# Side-chain swaps in an antibody Fv against an EFTu-like domain

The target is a translation elongation factor EFTu-like domain-containing protein from Mycobacteriaceae.

Target sequence: MFSMPIDDVFYIKGRGVVATGTIAEGSLRVGDQVWIGDRATVVDGIESFRKRRDEASVGDTIGVLFRSLTKAEVDPGAVLTGERGEDRGATFRL

Starting Fv, with each chain numbered sequentially: VH: EVQLVQSGAEVKKPGESLKISCKGSGYDFTYQSLGWVRQMPGKGLEWMGMIQPYYSLTRYSPSFQGQVTISADKSITTAYLQWSSLKASDTAMYYCARRITSSGGKASMPWGQGTLVTVSS VL: DIVMTQTPLSSPVTLGQPASISCRSSQSLVGSQGNTFLSWLQQRPGQPPRLLIYKVSDRASGVPDRFSGSGAGTDFTLKISRVEAEDVGVYYCMQSLGGLYTFGGGTKVEIK

Here is the predicted structure of the unmutated complex.
């Protein structure tokens, strides 16, 4: 399944929170639902080498944009996943 | 392998300007934040500030805000630390260090070899 | 500003004996996902610092298992189970919870 360890987290005024990392497993598309622990969110953008992308796959180093999160809600060293990390409650797939 | 290679030692007089460099290789320089650390003679480590090169976003520790400029040139994977007017109290060893990452399951935090800056009359 | 307070300032030890270094943070280092962003660095004489421990207890690559970290909340400890000659140097705790890191004042480990 999809997983990406988060290396850096920063906020860009007018855009949102960006989490950077290298995809360890699977693939990611803009619009996917993803988890950071048990918090669900939606991928609002993917960037690589200053280019907007619709998708990315294992081995890609990317920035993932989240418009619905604050910087405090994402720790560096957390893992972005395609599955809920701590609780098997409701799971969404977009 | 990850390397951070800094520019050579500097001997300067008060009031002179200086720009020192840190060239990164072996990792994606654009997406990883990089910081500068001061170590005054016989003293501990002080985090000066950090830059995220992709967006040119800088943050400075309060005691260094307005005292130095941190910048980067992504095209040559190089970060800079710059003074417009050196003081004798700027005499120190200066390190660059990439932020801590845990990609691949083991944490790493690469450091440059240091640049000794001596400012004296 | 998160203040890191480190004790002792100096720790002379006999070769083969343990050393223990304490670090206290002025606030919790626990992030939103439950990780604790406390690290330990080693600086050997004449060398740049290097990472020993990340997230309280996770040894960095190439760090021998005689180095161990522990702690929770605001109180942390680095232990060296049997000090060797190459362990001489200054040890720093470091927080990386925020966008700006801060260091403890350092502990000098030396052979007596």
């Amino acid at each position: 399944m999809f997983s990406m360890p988060i290396d850096d987290v920063f906020y860009i005024k007018g855009r949102g929170v960006v989490a950077t990392g290298t995809i360890a497993e699977g693939s990611l598309r803009v619009g996917d639902q993803v988890w950071i622990g048990d918090r669900a969110t939606v991928v609002d953008g993917i960037e690589s080498f200053r280019k907007r992308r619709d998708e990315a796959s294992v081995g890609d180093t990317i920035g993932v944009l989240f418009r619905s999160l604050t910087k405090a809600e994402v720790d560096p060293g957390a893992v972005l996943t395609g599955e809920r990390g701590e609780d098997r409650g409701a799971t969404f797939r977009l | 392998e990850v390397q951070l290679v800094q520019s050579g030692a500097e001997v300067k007089k008060p009031g002179e300007s200086l720009k020192i460099s840190c060239k990164g290789s072996g990792y994606d320089f654009t997406y990883q934040s990089l910081g500068w650390v001061r170590q005054m003679p016989g003293k501990g480590l002080e985090w000066m500030g950090m830059i995220q090169p992709y967006y040119s976003l800088t943050r400075y520790s309060p005691s260094f805000q307005g005292q130095v400029t941190i910048s980067a040139d992504k095209s040559i994977t190089t970060a800079y630390l710059q003074w417009s007017s050196l003081k004798a109290s700027d005499t120190a060893m200066y390190y660059c260090a990439r932020r801590i990452t845990s990609s691949g399951g083991k944490a790493s935090m690469p450091w440059g070899q240091g640049t000794l800056v001596t400012v004296s009359s | 500003d998160i203040v890191m307070t480190q004790t002792p300032l100096s720790s002379p030890v006999t070769l083969g004996q343990p050393a223990s270094i304490s670090c206290r943070s002025s606030q919790s280092l626990v992030g939103s996902q439950g990780n604790t962003f406390l690290s330990w660095l080693q600086q050997r004489p004449g060398q740049p610092p290097r990472l020993l421990i990340y997230k309280v207890s996770d040894r960095a690559s190439g760090v021998p298992d005689r180095f161990s970290g522990s702690g929770a909340g605001t109180d942390f400890t680095l232990k060296i189970s049997r000090v060797e000659a190459e362990d001489v140097g200054v040890y720093y705790c470091m927080q990386s919870l925020g966008g700006l890191y801060t260091f403890g004042g350092g502990t000098k480990v030396e052979i007596k």

Every structure and binding outcome here comes from prediction, and none has been measured.

## Round 1: heavy-chain Y55D/light-chain Q33G

Where heavy-chain Y55D/light-chain Q33G is made, predicted affinity falls steeply. In the parent sequence, heavy-chain Y55 rests against target F10 and I12 and hydrogen-bonds to E47, while light-chain Q33 touches target I36, D75 and A78 and bonds to the backbone of E73 and D75. The variant cannot be placed reliably on the target, and neither swap can be blamed alone. Both are dropped.

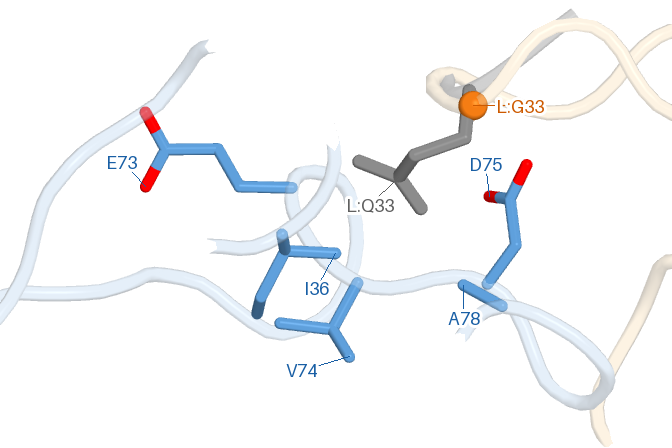
Light-chain Q33G, overlaid on the parent's pose, with the old side chain gray, the new residue orange and target I36, E73, D75 and A78 blue. In every panel, a dashed line is a polar contact in that particular model; the description keeps to bonds found in a majority of the models.

## Round 2: heavy-chain Y55A

Heavy-chain Y55A, compared with the parent sequence, is predicted to enhance affinity for the target. The small CDR-H2 alanine gives up the bond to target E47 and only grazes F10. However, heavy-chain Y54 now lies against target F10 and I12, and heavy-chain Q52 gains a hydrogen bond to target D8. Removing a bulky ring may let its neighbors settle better, despite some lost contacts nearby. The swap is kept.

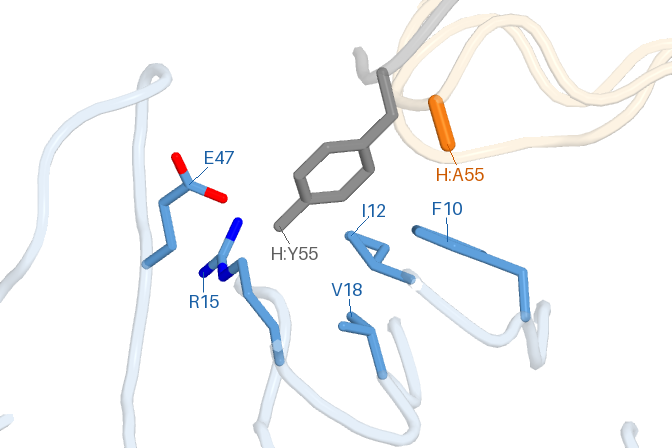
Heavy-chain Y55A beside target F10, I12 and E47.

## Round 3: heavy-chain T101A/S102Y

Under heavy-chain T101A/S102Y, the modelled affinity moves upward. In CDR-H3, A101 touches target D7 as the threonine did. S102 only brushed the target, whereas Y102 lies against target P76 and G77 and bonds to D7 through its own backbone. Aromatic rings pair well with proline, which may explain the gain, but neither swap is tested alone. Both are carried forward.

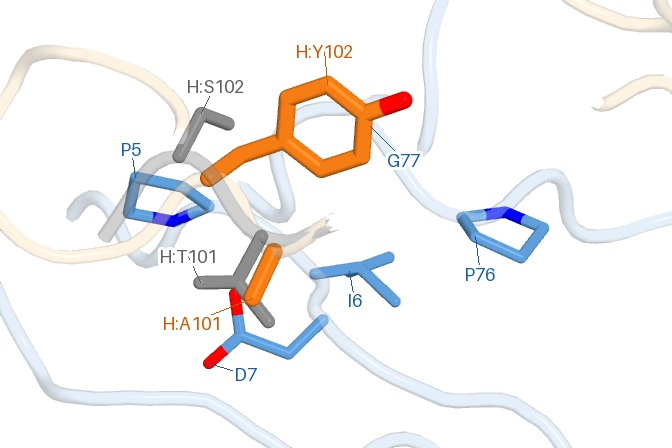
Heavy-chain T101A/S102Y with target D7, P76 and G77.

## Round 4: light-chain F37L

With light-chain F37L in place, the binder's predicted affinity climbs. The CDR-L1 phenylalanine sits against target D75 and P76, while the smaller leucine hardly reaches P76. The contacts do not explain this improvement. L37 joins the parent sequence.

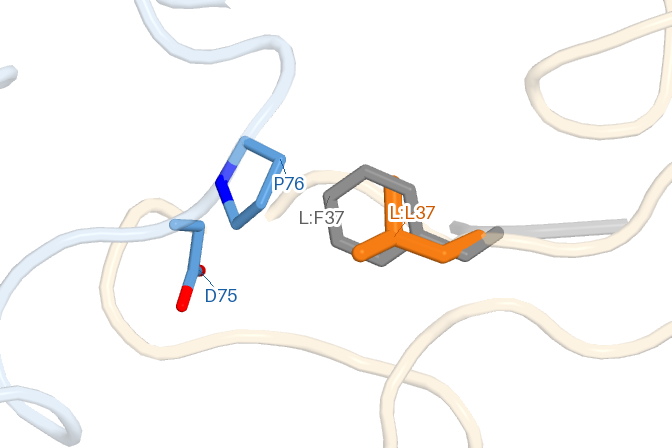
Light-chain F37L next to target D75 and P76.

## Round 5: light-chain Q33G

Light-chain Q33G alone is predicted to reduce affinity relative to the parent sequence. Glutamine covers target I36, D75 and A78 and hydrogen-bonds to the backbone of E73 and D75. Glycine, lacking a side chain, merely skims D75 and A78. New hydrogen bonds from light-chain S32 and N35 apparently fail to compensate, and Q33 stays.

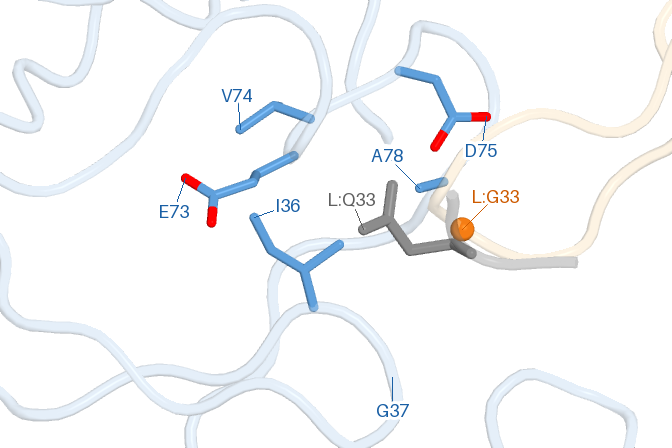
Light-chain Q33G among target I36, E73, D75 and A78.

## Round 6: heavy-chain Q32R

Under heavy-chain Q32R, computed affinity moves sharply downward. The CDR-H1 glutamine touches and hydrogen-bonds to target D7; arginine forms a salt bridge with D7 and a hydrogen bond to T22. That looks attractive, but other contacts shift, and heavy-chain R99 loses its packing against target D7. A second long cation may crowd this site, although the contacts do not clearly account for so large a loss. The swap is discarded.

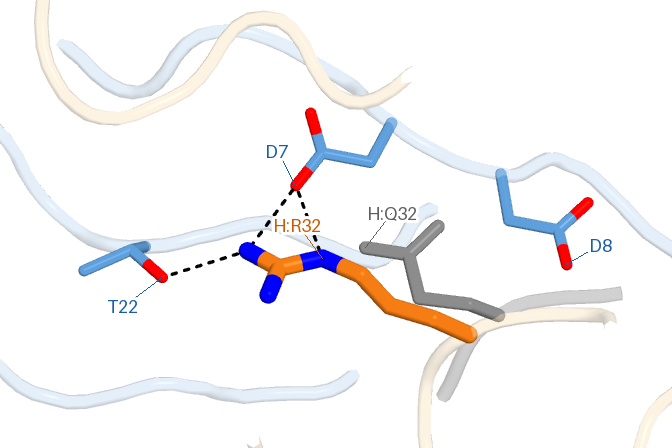
Heavy-chain Q32R with target D7, D8 and T22.

## Round 7: heavy-chain Q52F

Where heavy-chain Q52F is made, expected affinity plunges. Q52 hydrogen-bonds to target D8 while leaning on F10. Phenylalanine cannot make that bond and would probably press a nonpolar ring against the carboxylate, though no dependable pose emerges to confirm this. The parent sequence keeps Q52.

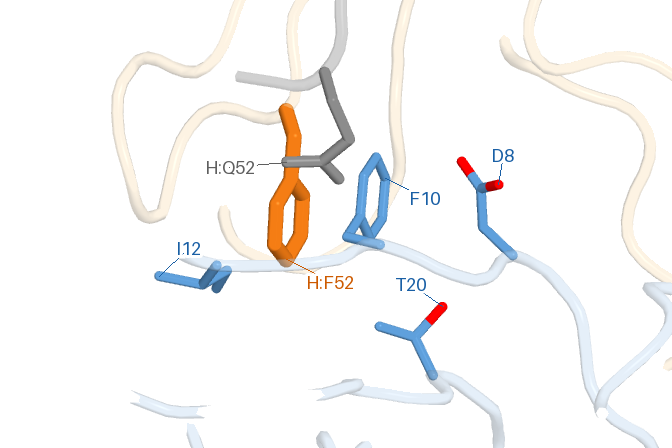
Heavy-chain Q52F near target D8, F10, I12 and T20.

## Round 8: heavy-chain Y31R

Heavy-chain Y31R, compared with the parent sequence, is predicted to reduce affinity greatly. This CDR-H1 tyrosine nestles against target T20, T61 and I62 and hydrogen-bonds to the backbone of E47 and F49. The arginine variant has no trustworthy placement, but a charged, flexible side chain plausibly suits this site less than a neutral ring. Y31 remains.

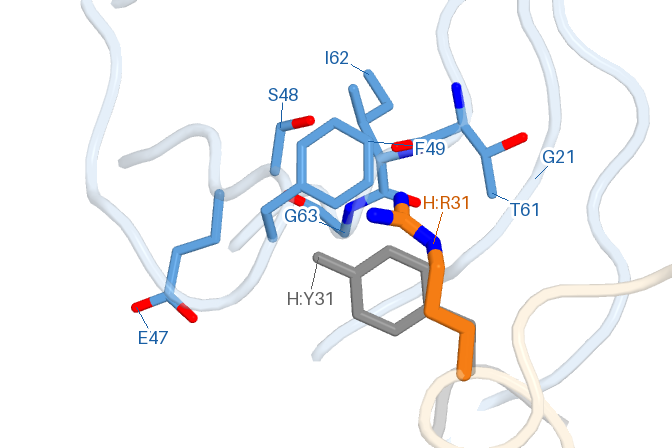
Heavy-chain Y31R, overlaid on the parent's pose, with target E47, F49, T61 and I62.

## Round 9: heavy-chain Y54F

Under heavy-chain Y54F, the predicted affinity moves downward. The swap removes only a hydroxyl. The ring still meets target F10 and I12, but leaves R50 and touches E47 without hydrogen-bonding to it. Heavy-chain Y31 also loses its bond to the target E47 backbone. The hydroxyl seems to help organize this corner, and Y54 is retained.

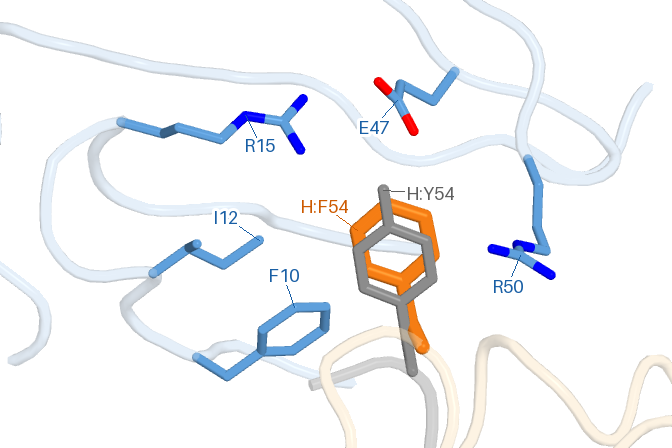
Heavy-chain Y54F beside target F10, I12, E47 and R50.

## Round 10: heavy-chain L57E/light-chain L37F

Where heavy-chain L57E/light-chain L37F is made, modelled affinity rises. Heavy-chain position 57 trades contact with target F10 for a salt bridge to K71, and the like-charge encounter between heavy-chain R59 and that lysine disappears. Light-chain F37 regains its contacts with target D75 and P76. Since leucine was preferred there in round 4, the glutamate is the likelier contributor, but it is not tested alone. Both swaps enter the parent sequence.

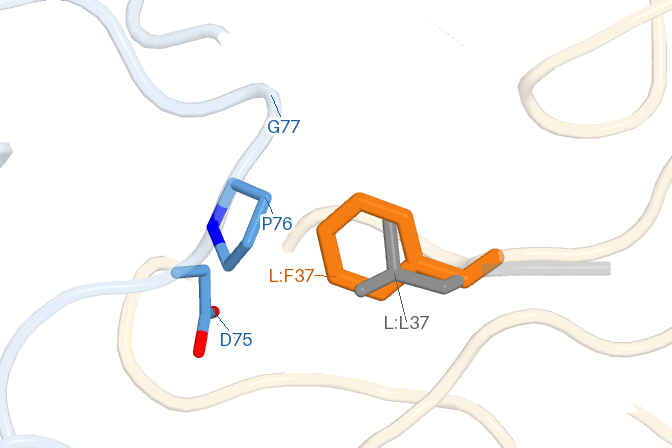
Light-chain L37F with target D75, P76 and G77.

## Round 11: heavy-chain Y31E/light-chain G31N

Against the parent sequence, heavy-chain Y31E/light-chain G31N is predicted to weaken binding severely. Heavy-chain Y31 fits against target T20, T61 and I62, whereas light-chain G31 scarcely meets target D75. No reliable complex is obtained. Replacing the ring with an acid near target E47 is a plausible cause, though the asparagine could also contribute. Neither swap is kept.

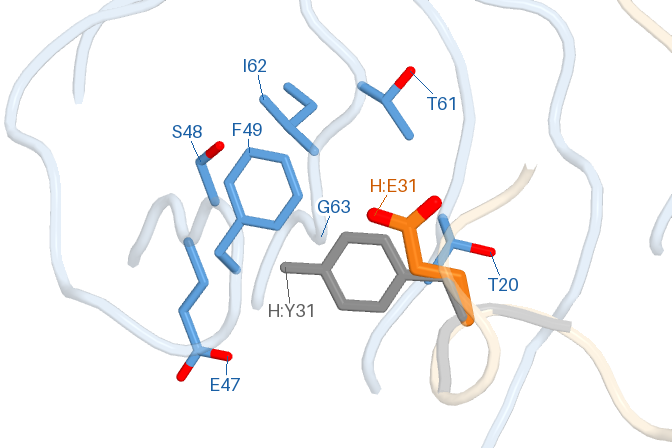
Heavy-chain Y31E, overlaid on the parent's pose, with target T20, E47, T61 and I62.

## Round 12: heavy-chain R99L

Under heavy-chain R99L, computed affinity moves far downward. From CDR-H3, R99 forms a salt bridge with target D8, bonds to the D7 backbone and touches P76. Leucine holds no consistent contact, and heavy-chain Q32 also loses its packing against target D7. This acidic patch appears to need arginine's charge and reach, and R99 stays.

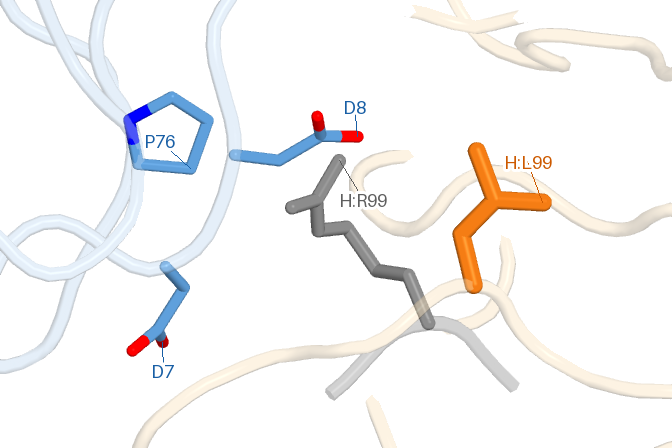
Heavy-chain R99L near target D7, D8 and P76.

## Round 13: heavy-chain R99E/Y102R

Where heavy-chain R99E/Y102R is made, predicted affinity drops steeply. In the parent's arrangement, glutamate would face target D8 with a like charge, and position 102 would lose the ring that covers target P76 and G77. Either could hurt, but the variant's pose is uncertain and the effects cannot be separated. The parent sequence is unchanged.

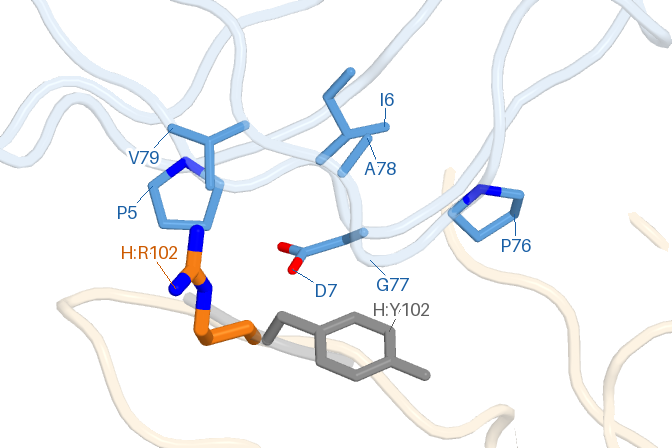
Heavy-chain Y102R, overlaid on the parent's pose, with target D7, P76 and G77.

## Round 14: heavy-chain Y31K/light-chain Q33V

Heavy-chain Y31K/light-chain Q33V, compared with the parent sequence, is expected to reduce affinity greatly. Lysine still lies against target T20, T61 and I62, valine still meets target I36 and A78, and both keep their own backbone hydrogen bonds. What disappears are the side-chain bonds to the target backbone, from tyrosine to E47 and from glutamine to E73 and D75. Packing alone seems insufficient, though each swap's share is unknown. Both are set aside.

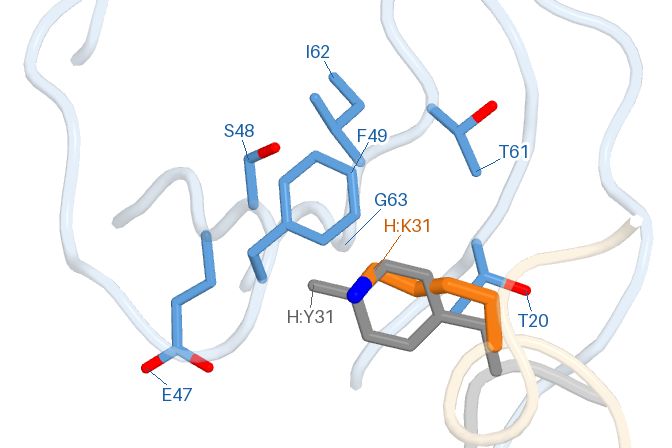
Heavy-chain Y31K among target T20, E47, T61 and I62.

## Round 15: heavy-chain D28S

Under heavy-chain D28S, the predicted affinity hardly moves. The CDR-H1 aspartate only grazes target F49, and serine only grazes T61, suggesting a peripheral position with little at stake. The parent sequence keeps D28.

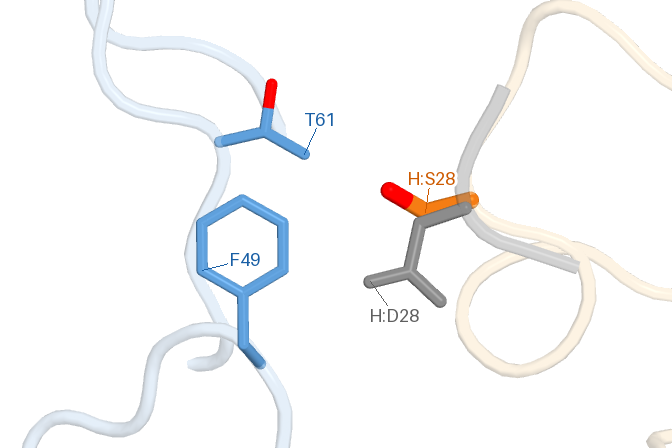
Heavy-chain D28S beside target F49 and T61.

## Round 16: heavy-chain T30F

Where heavy-chain T30F is made, modelled affinity is essentially preserved. Threonine makes glancing contact with target F10 and R50. Phenylalanine settles against R50, which also gains a salt bridge from heavy-chain D28, but heavy-chain Y31 exchanges its bond to the target E47 backbone for one to that side chain. These shifts may offset each other, and the swap is not adopted.

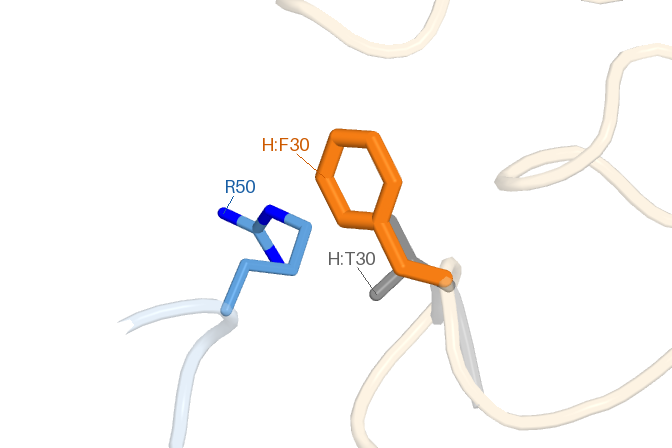
Heavy-chain T30F next to target R50.

## What this target wants from a binder

The best design overall comes from round 10 and is predicted to bind far better than the start, with a confidently modelled interface. It carries heavy-chain Y55A/L57E/T101A/S102Y, and its light chain is back to the starting sequence.

Final Fv: VH: EVQLVQSGAEVKKPGESLKISCKGSGYDFTYQSLGWVRQMPGKGLEWMGMIQPYASETRYSPSFQGQVTISADKSITTAYLQWSSLKASDTAMYYCARRIAYSGGKASMPWGQGTLVTVSS VL: DIVMTQTPLSSPVTLGQPASISCRSSQSLVGSQGNTFLSWLQQRPGQPPRLLIYKVSDRASGVPDRFSGSGAGTDFTLKISRVEAEDVGVYYCMQSLGGLYTFGGGTKVEIK

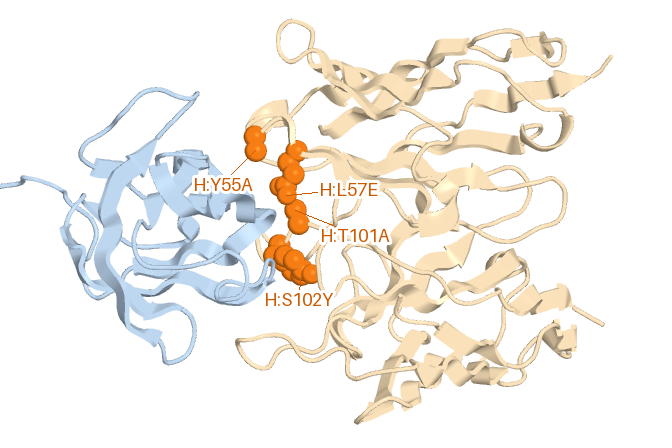
The whole final complex, with the target pale blue, the binder pale orange and side chains that differ from the start as orange spheres.

At target D7 and D8, the predictions favor heavy-chain R99 surrounded by neutral polar residues: heavy-chain Q32, S33, Q52 and S103. They also favor side chains that both pack and hydrogen-bond. Heavy-chain Y31 does this at target T20, T61, I62 and E47, heavy-chain Y54 at target F10, I12 and E47, and light-chain Q33 at target I36, A78 and the loop holding E73 and D75.

A small residue is preferred at heavy-chain 55. Heavy-chain E57 facing target K71, and heavy-chain A101 with Y102 near target D7 and P76, are favored too, though only as parts of paired swaps. Heavy-chain positions 28 and 30 tolerate the changes tried.

The predictions argue against a charge at heavy-chain 31, arginine at heavy-chain 32, nonpolar replacements at heavy-chain 52, 54 or 99, and trimming light-chain Q33. An added salt bridge or packing contact does not by itself promise better predicted binding, so each should be judged alongside what its neighbors lose.